# Side-chain replacements in a minibinder against HU-beta

The target was the bacterial DNA-binding protein HU-beta.

Target sequence: MNKQDLIVAVAQQADIPKSVAGKAVDALIETVTGALKAGDTVALVGFGSFGVKERAARTGRNPQTGKAIEISAKKIPGFTPGKGLKDSVNG

Starting minibinder sequence: SDEERLRQAIFRAIFRVIERSDNPLKVSVFGFLAMAVAFGNQRALKQVRGKYRELARKTKNPEIRRILEEYVRALEARIAANEQ

This is the structural model for those sequences.
Amino acid sequence: MNKQDLIVAVAQQADIPKSVAGKAVDALIETVTGALKAGDTVALVGFGSFGVKERAARTGRNPQTGKAIEISAKKIPGFTPGKGLKDSVNG
Amino acid sequence: SDEERLRQAIFRAIFRVIERSDNPLKVSVFGFLAMAVAFGNQRALKQVRGKYRELARKTKNPEIRRILEEYVRALEARIAANEQ
């Protein structure tokens, strides 16, 4: 299922034109992206949450030279499933 | 405006889906969708909060009530933050 398939499904579920559903899906994506960029989380209660993990900066080794190198900190966005979603998938 | 008409059409549809659903996951996702559409518009946030308070009072499903009440609290926090 790609983005367009999702928009069609939302339009059918909400009984609205696809163009209207498309704008709603875009608003969702933009809201989640903006919140995670700001260091916030997005909770869909009972379904799951979107958040960011930070991987700390550390010293690594250049495999060609053996010299120490700096490995920069990185933000890793992710999704944590909630109990309702886990139960529904298994039930 | 065209934007406001579109937002209201989306709200009417989403609120109808939530009101008719007995599926807590559907309410969770569609409930957040309306909030995302309202984001950045204080009047729209207040409208969604009011509707979710109403739907939470009407539903006989305690899990759906809990979801809507959690969303009301999130909306209240957002509205208050915007008013500073």
């Amino acid at each position: 299922m790609n983005k367009q398939d999702l928009i069609v499904a939302v339009a059918q579920q909400a009984d609205i034109p696809k163009s209207v559903a498309g704008k709603a899906v875009d608003a969702l994506i933009e809201t989640v992206t903006g919140a995670l960029k700001a260091g916030d989380t997005v909770a869909l209660v009972g379904f799951g949450s979107f958040g960011v993990k930070e991987r700390a900066a550390r010293t690594g080794r250049n495999p060609q030279t053996g010299k120490a190198i700096e490995i920069s900190a990185k933000k890793i966005p992710g999704f944590t499933p909630g109990k309702g979603l886990k139960d529904s998938v298994n039930g | 405006s065209d934007e406001e008409r579109l937002r209201q059409a989306i709200f009417r549809a989403i609120f109808r889906v939530i009101e008719r659903s007995d599926n807590p996951l559907k309410v969770s996702v569609f409930g957040f969708l309306a909030m995302a559409v309202a984001f950045g518009n204080q009047r729209a946030l207040k409208q969604v909060r009011g509707k979710y308070r109403e739907l939470a009072r009407k539903t006989k499903n305690p899990e759906i009530r809990r979801i809507l009440e959690e969303y009301v609290r999130a909306l209240e926090a957002r509205i208050a933050a915007n008013e500073q």

All structures were modeled, and every effect on binding is a computed estimate that has not been tested experimentally.

## Round 1: L6D

The replacement L6D, in binder helix 1, was far superior to the starting design by the score. Leu6 had rested against target Val20 and Lys23. Asp6 still lay against Lys23 and also formed a salt bridge with it. A carboxylate probably suited this spot because it could pair with the lysine's positive charge, which leucine could not do. L6D was carried forward.

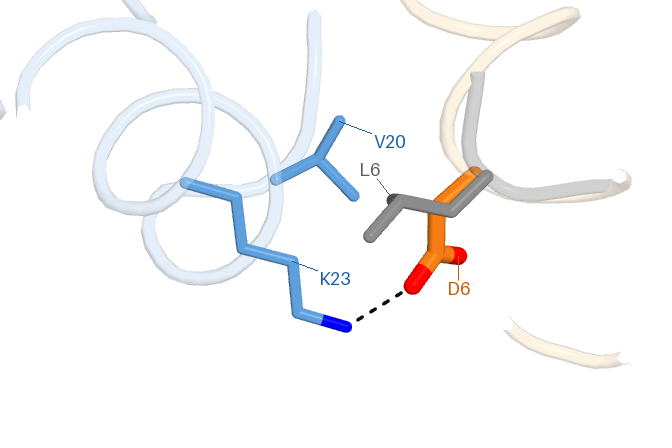
L6D beside target Val20 and Lys23, with the old side chain in gray, the new one in orange and target residues in blue. The close-ups each come from a single predicted structure, whose polar contacts are dashed; some don't hold up in repeat predictions, and the text doesn't count them.

## Round 2: Y71Q

Y71Q, in binder helix 4, proved far inferior by the score to the best design so far. Tyr71 had leaned on target Val45 and hydrogen-bonded to its backbone, whereas Gln71 made no lasting contact with the target. Among other shifts, binder Ser28 lost its hydrogen bond to the backbone of target Leu44. The shorter, more flexible glutamine apparently could not stand in for the aromatic side chain at this loop, and Tyr71 was retained.

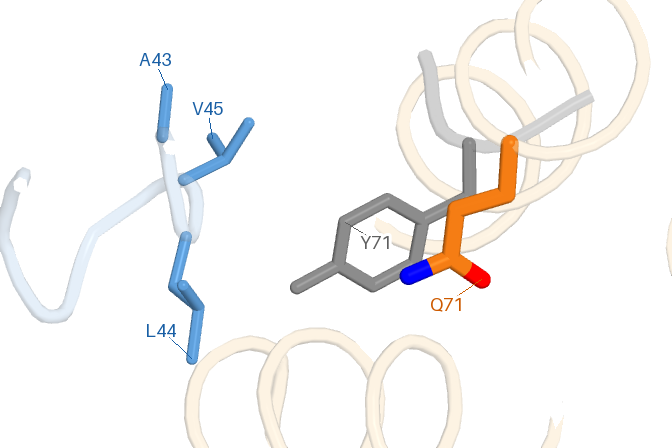
Y71Q with target Ala43, Leu44 and Val45.

## Round 3: Y71F

By the score, Y71F was also far inferior to the best design so far. Phenylalanine kept the ring but lacked the hydroxyl with which tyrosine could bond to the backbone of target Val45. That suggested the hydroxyl mattered, but the variant could not be placed reliably on the target, so no new contacts were available to confirm the explanation. The replacement was dropped.

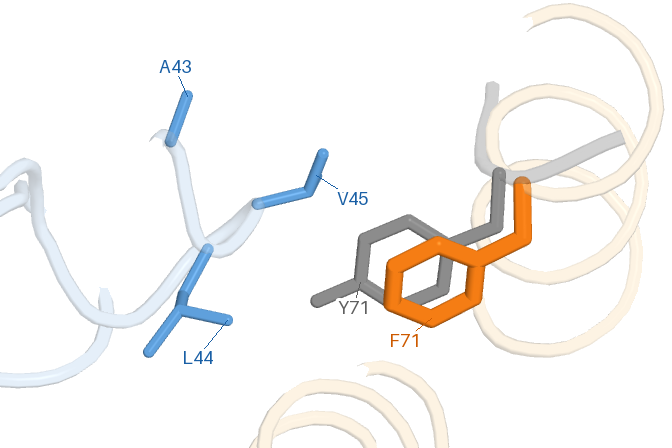
Y71F shown alongside target Ala43, Leu44 and Val45.

## Round 4: A9M

With A9M in helix 1, the binder was far superior by the score to the best design so far. Ala9 had only grazed target Ile16. Met9 reached across Ile16 and Pro17 in a target loop and Val20 in the adjoining helix. Its long, flexible side chain likely covered a nonpolar patch that alanine had left exposed. A9M was carried forward together with L6D.

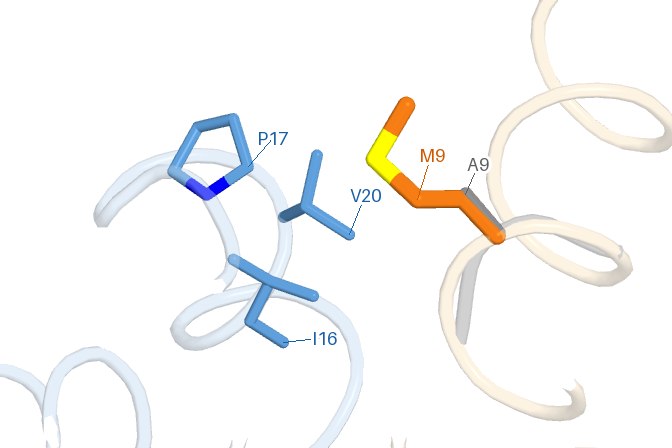
A9M with target Ile16, Pro17 and Val20.

## Round 5: V29L

V29L, in binder helix 2, came out about level by the score with the best design so far, which now held L6D and A9M. Leu29 sat against target Phe47, just as Val29 had. The extra carbon found no new partner, which may explain why it made so little difference. Val29 stayed.

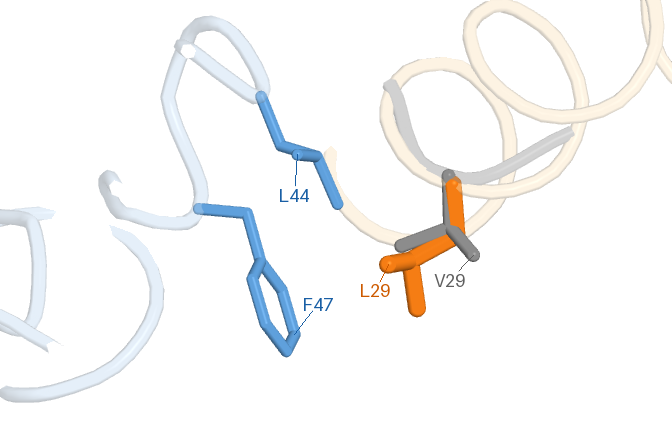
V29L near target Leu44 and Phe47.

## Round 6: V17K

The helix 1 replacement V17K was inferior by the score. Val17 had made a nonpolar contact with target Ala14, while Lys17 lay along target Gln13 and hydrogen-bonded to its backbone. Binder Asp6 gained contact with target Val20, but binder Phe30 lost Gln13, and binder Tyr71 lost its bond to the target Val45 backbone. The new contacts seemingly did not make up for those given up, and Val17 was kept.

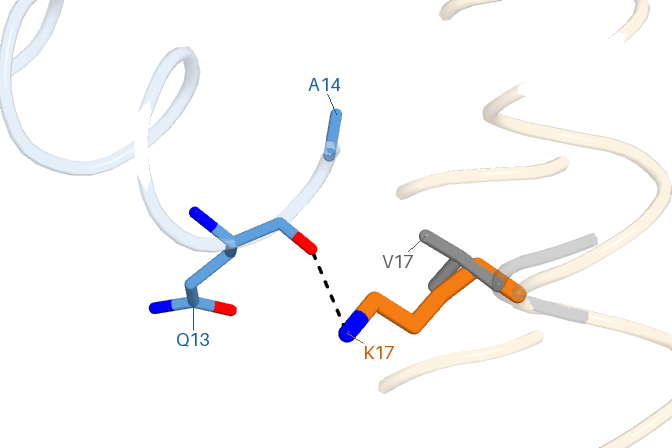
V17K beside target Gln13 and Ala14.

## Round 7: L25A

L25A, in binder helix 2, gave a variant far inferior by the score. Leu25 had nestled against target Phe47, Gly84 and Leu85, spanning a strand and a helix, but Ala25 touched only target Gly46. Binder Ser28 came to rest against target Leu44 and Val45 while losing its hydrogen bond to the Leu44 backbone, and binder Val17 and Phe30 also lost contacts. A methyl group was probably too small to cover this hydrophobic site. The replacement was discarded.

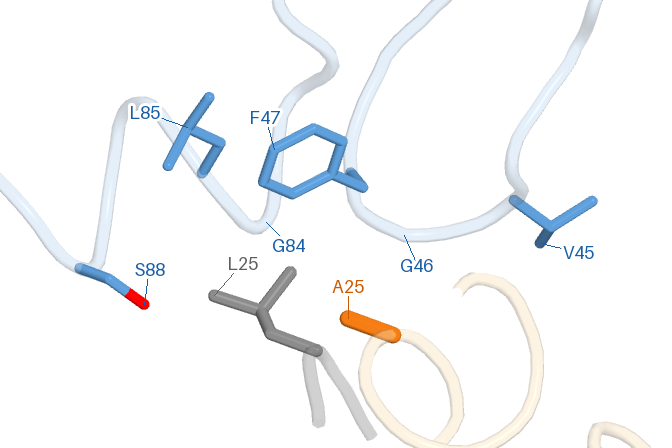
L25A among target Gly46, Phe47, Gly84, Leu85 and their neighbors.

## Round 8: R43E

The charge reversal R43E, in binder helix 3, left the score essentially unchanged. Neither Arg43 nor Glu43 held any persistent contact with the target, so the charge at this position appeared to matter little to predicted binding. Arg43 remained in the best design so far.

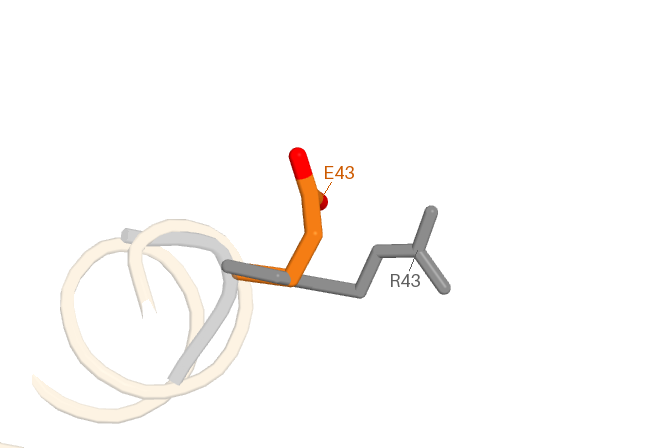
R43E, with no target residue near enough to be drawn.

## Round 9: A36M

By the score, A36M in binder helix 2 was far inferior. Ala36 had sat against Thr31 on a target helix. Met36 kept that contact and added target Leu28, but the hydrogen bond from binder Ser28 to the target Leu44 backbone disappeared. The same replacement had helped at position 9. Here the helices may already have been so close that added bulk disturbed their fit. Ala36 was retained.

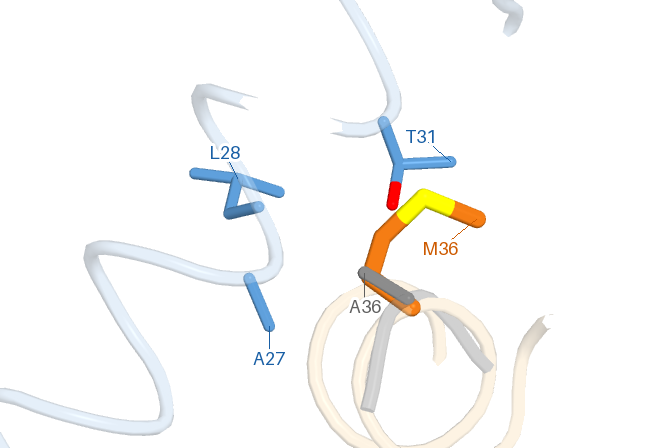
A36M with target Ala27, Leu28 and Thr31.

## Round 10: L25T

L25T was far inferior by the score to the best design so far. Thr25 touched target Gly46 and Phe47 and hydrogen-bonded to the Gly46 backbone, but did not reach Gly84 or Leu85 as leucine had. Binder Ser28 and Tyr71 lost their bonds to the backbones of target Leu44 and Val45, respectively. Together with L25A, this suggested that the site needed leucine's nonpolar reach, for which a new hydrogen bond was no substitute. Leu25 stayed.

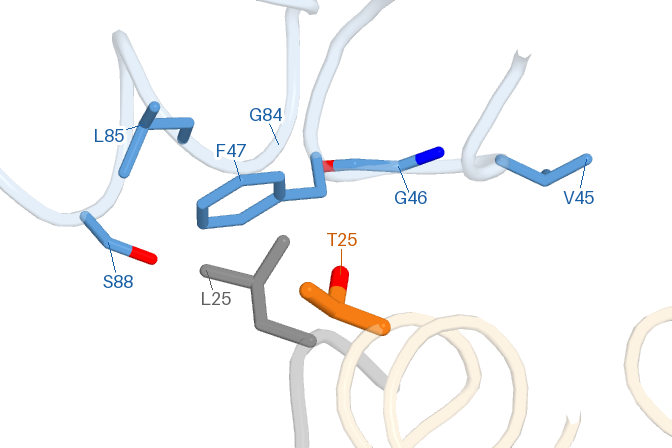
L25T at the site around target Gly46, Phe47, Gly84 and Leu85.

## Round 11: V29A

The score put V29A roughly on a par with the best design so far. Ala29 gave up valine's contact with target Phe47 and only brushed target Leu44. Binder Ala36 gained contact with target Leu28, while binder Ser28 lost its bond to the Leu44 backbone. Position 29 thus seemed to contribute little, and loss of that Ser28 bond was unlikely to explain the earlier large setbacks on its own. V29A was not adopted.

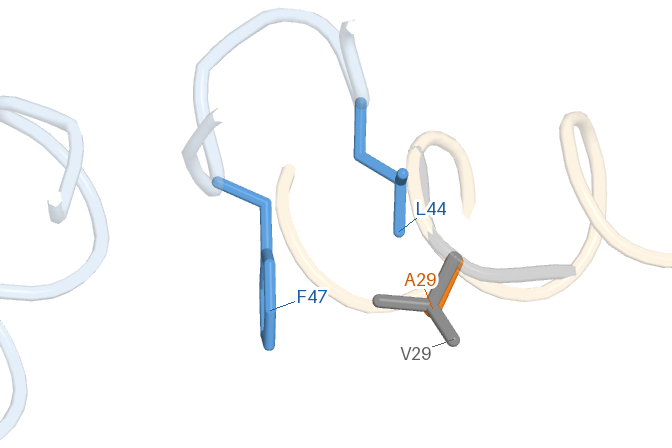
V29A with target Leu44 and Phe47.

## Round 12: S28D

S28D, in binder helix 2, turned out far inferior by the score. Ser28 had hydrogen-bonded to the backbone of target Leu44 and Val45. Asp28 pressed against those residues and bonded to the backbone of Val45, Gly46 and Phe47, but binder Tyr71 lost its hold on Val45 entirely, and binder Phe30 parted from target Gln13. The cost of burying a charge, together with the displaced contacts, may have outweighed the new bonds. Ser28 was kept.

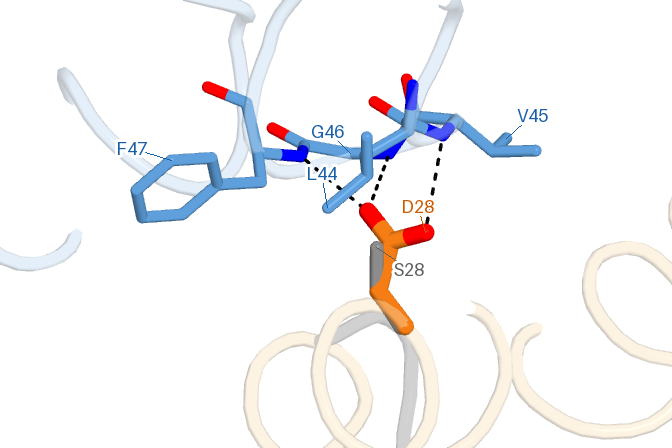
S28D beside target Leu44, Val45, Gly46 and Phe47.

## Round 13: E70Y

With E70Y in helix 4, the binder was neither clearly superior nor inferior by the score. Glu70 had lain against target Val45, and Tyr70 covered both Val45 and Ala43. However, the neighboring binder Tyr71 lost its packing and its hydrogen bond at Val45. The new ring may simply have taken over from the adjacent one, with gain and loss canceling. Glu70 remained.

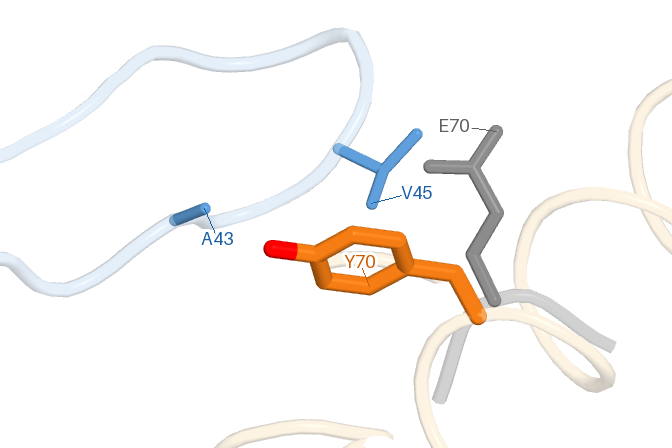
E70Y with target Ala43 and Val45.

## Round 14: V29Y

Against the best design so far, V29Y was inferior by the score. Tyr29 preserved valine's contact with target Phe47 and added a hydrogen bond to target Gln13, while binder Ala36 gained contact with target Leu28. These contacts did not account for the decline. Since alanine and leucine had both been tolerated, tyrosine was possibly too large or too polar for the space. The replacement was dropped.

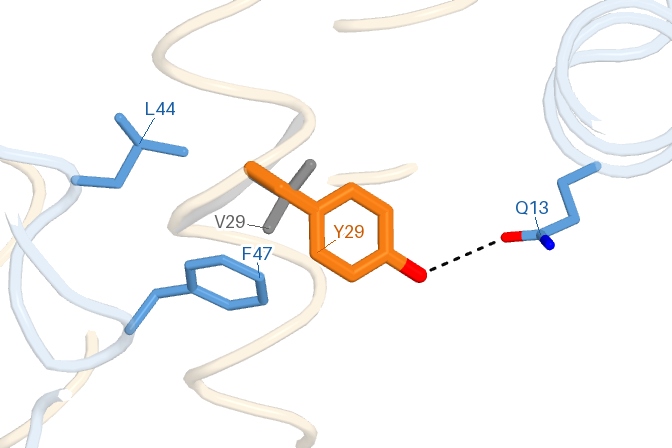
V29Y among target Gln13, Leu44 and Phe47.

## Round 15: A36I

A36I produced a design far inferior by the score. Where Ala36 had met only target Thr31, Ile36 also touched Ala27 and Leu28. Elsewhere, binder Met9, Ile10 and Leu33 lost their respective contacts with target Ile16, Ala24 and Leu28. As with methionine, a larger side chain here appeared to gain local contact at the expense of the wider fit. Ala36 again stayed.

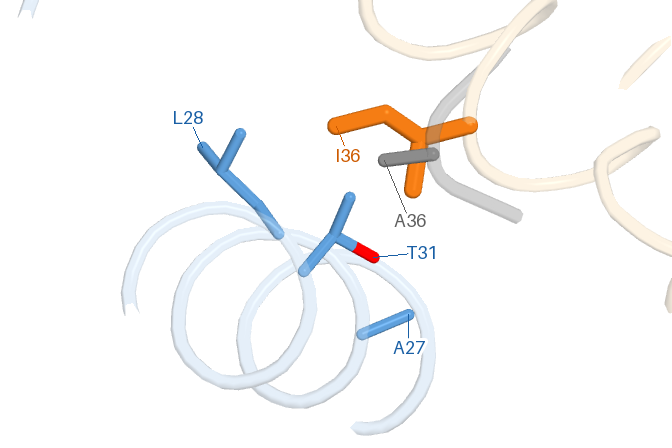
A36I beside target Ala27, Leu28 and Thr31.

## Round 16: E70F

E70F was about even by the score with the best design so far. Phe70 added target Ala43 to glutamate's contact with Val45, but binder Tyr71 again came away from Val45, and binder Phe30 lost target Gln13. The resemblance to E70Y suggested that the ring caused this exchange of contacts, with or without a hydroxyl. The replacement was not carried forward.

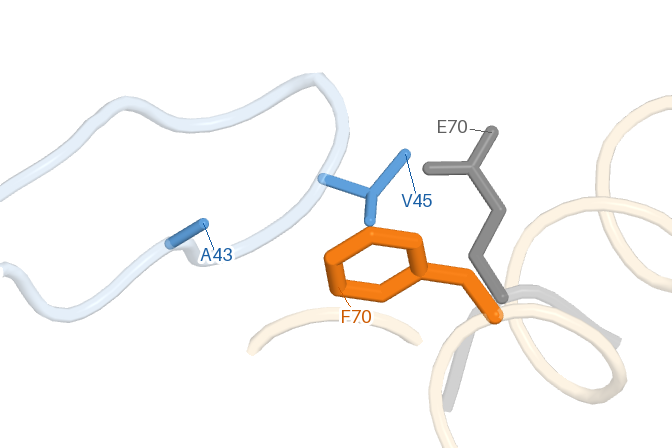
E70F near target Ala43 and Val45.

## Round 17: A13G

A13G, in binder helix 1, was superior by the score to the best design so far. Ala13 had rested on target Ala14, whereas Gly13 only skimmed Ala14 and Ile16, and binder Asp6 gained contact with target Val20. Glycine usually destabilizes a helix, but removing the methyl group may have let this one settle more comfortably against the target. A13G was carried forward.

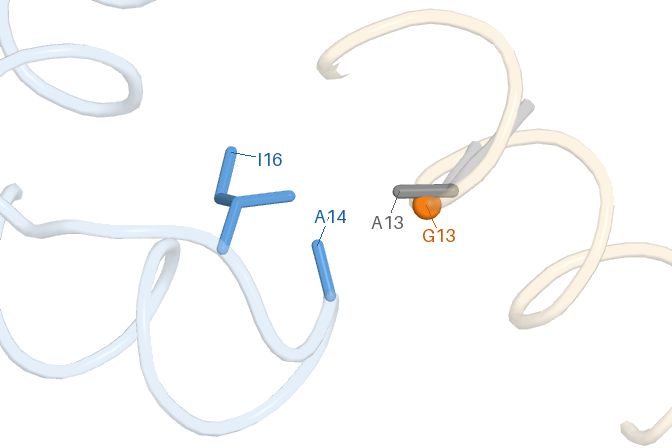
A13G with target Ala14 and Ile16.

## The design with L6D, A9M and A13G

The best design overall combined L6D, A9M and A13G. It was far superior to the starting design by the score, and its interface was predicted with confidence.

Final minibinder sequence: SDEERDRQMIFRGIFRVIERSDNPLKVSVFGFLAMAVAFGNQRALKQVRGKYRELARKTKNPEIRRILEEYVRALEARIAANEQ

In this model, binder Arg16 also formed a salt bridge with target Asp15 and a hydrogen bond to the backbone of target Ala14. Neither had been present at the start, and no round tested their contribution.

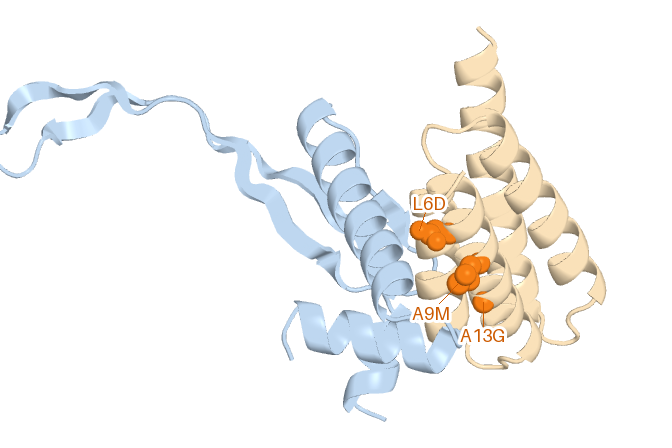
The whole final complex, with the target in pale blue, the binder in pale orange and the side chains that differ from the start as orange spheres.

## What the predictions favored against HU-beta

Along binder helix 1, the predictions favored aspartate at position 6 to pair with target Lys23, and a long nonpolar methionine at position 9 to cover target Ile16, Pro17 and Val20. Near target Ala14, they preferred glycine to alanine at position 13 and valine to lysine at position 17.

Around the target segment from Leu44 to Phe47, predicted binding depended on hydrophobic reach from binder Leu25, a small, neutral hydrogen-bonding side chain at Ser28, and the hydroxyl-bearing ring of Tyr71. Opposite target Thr31, the small binder Ala36 was favored. Binder Ile10, Phe32, Leu33 and Val37 supplied further nonpolar contacts, although they were never varied.

The predictions argued against shortening binder Leu25, putting aspartate at position 28, enlarging Ala36, placing tyrosine at position 29, or exchanging Tyr71 for glutamine or phenylalanine. Alanine or leucine at position 29, charge reversal at 43 and aromatic rings at 70 made little difference. Added contacts tended to be favored only where they suited the local chemistry and left the rest of the interface in place.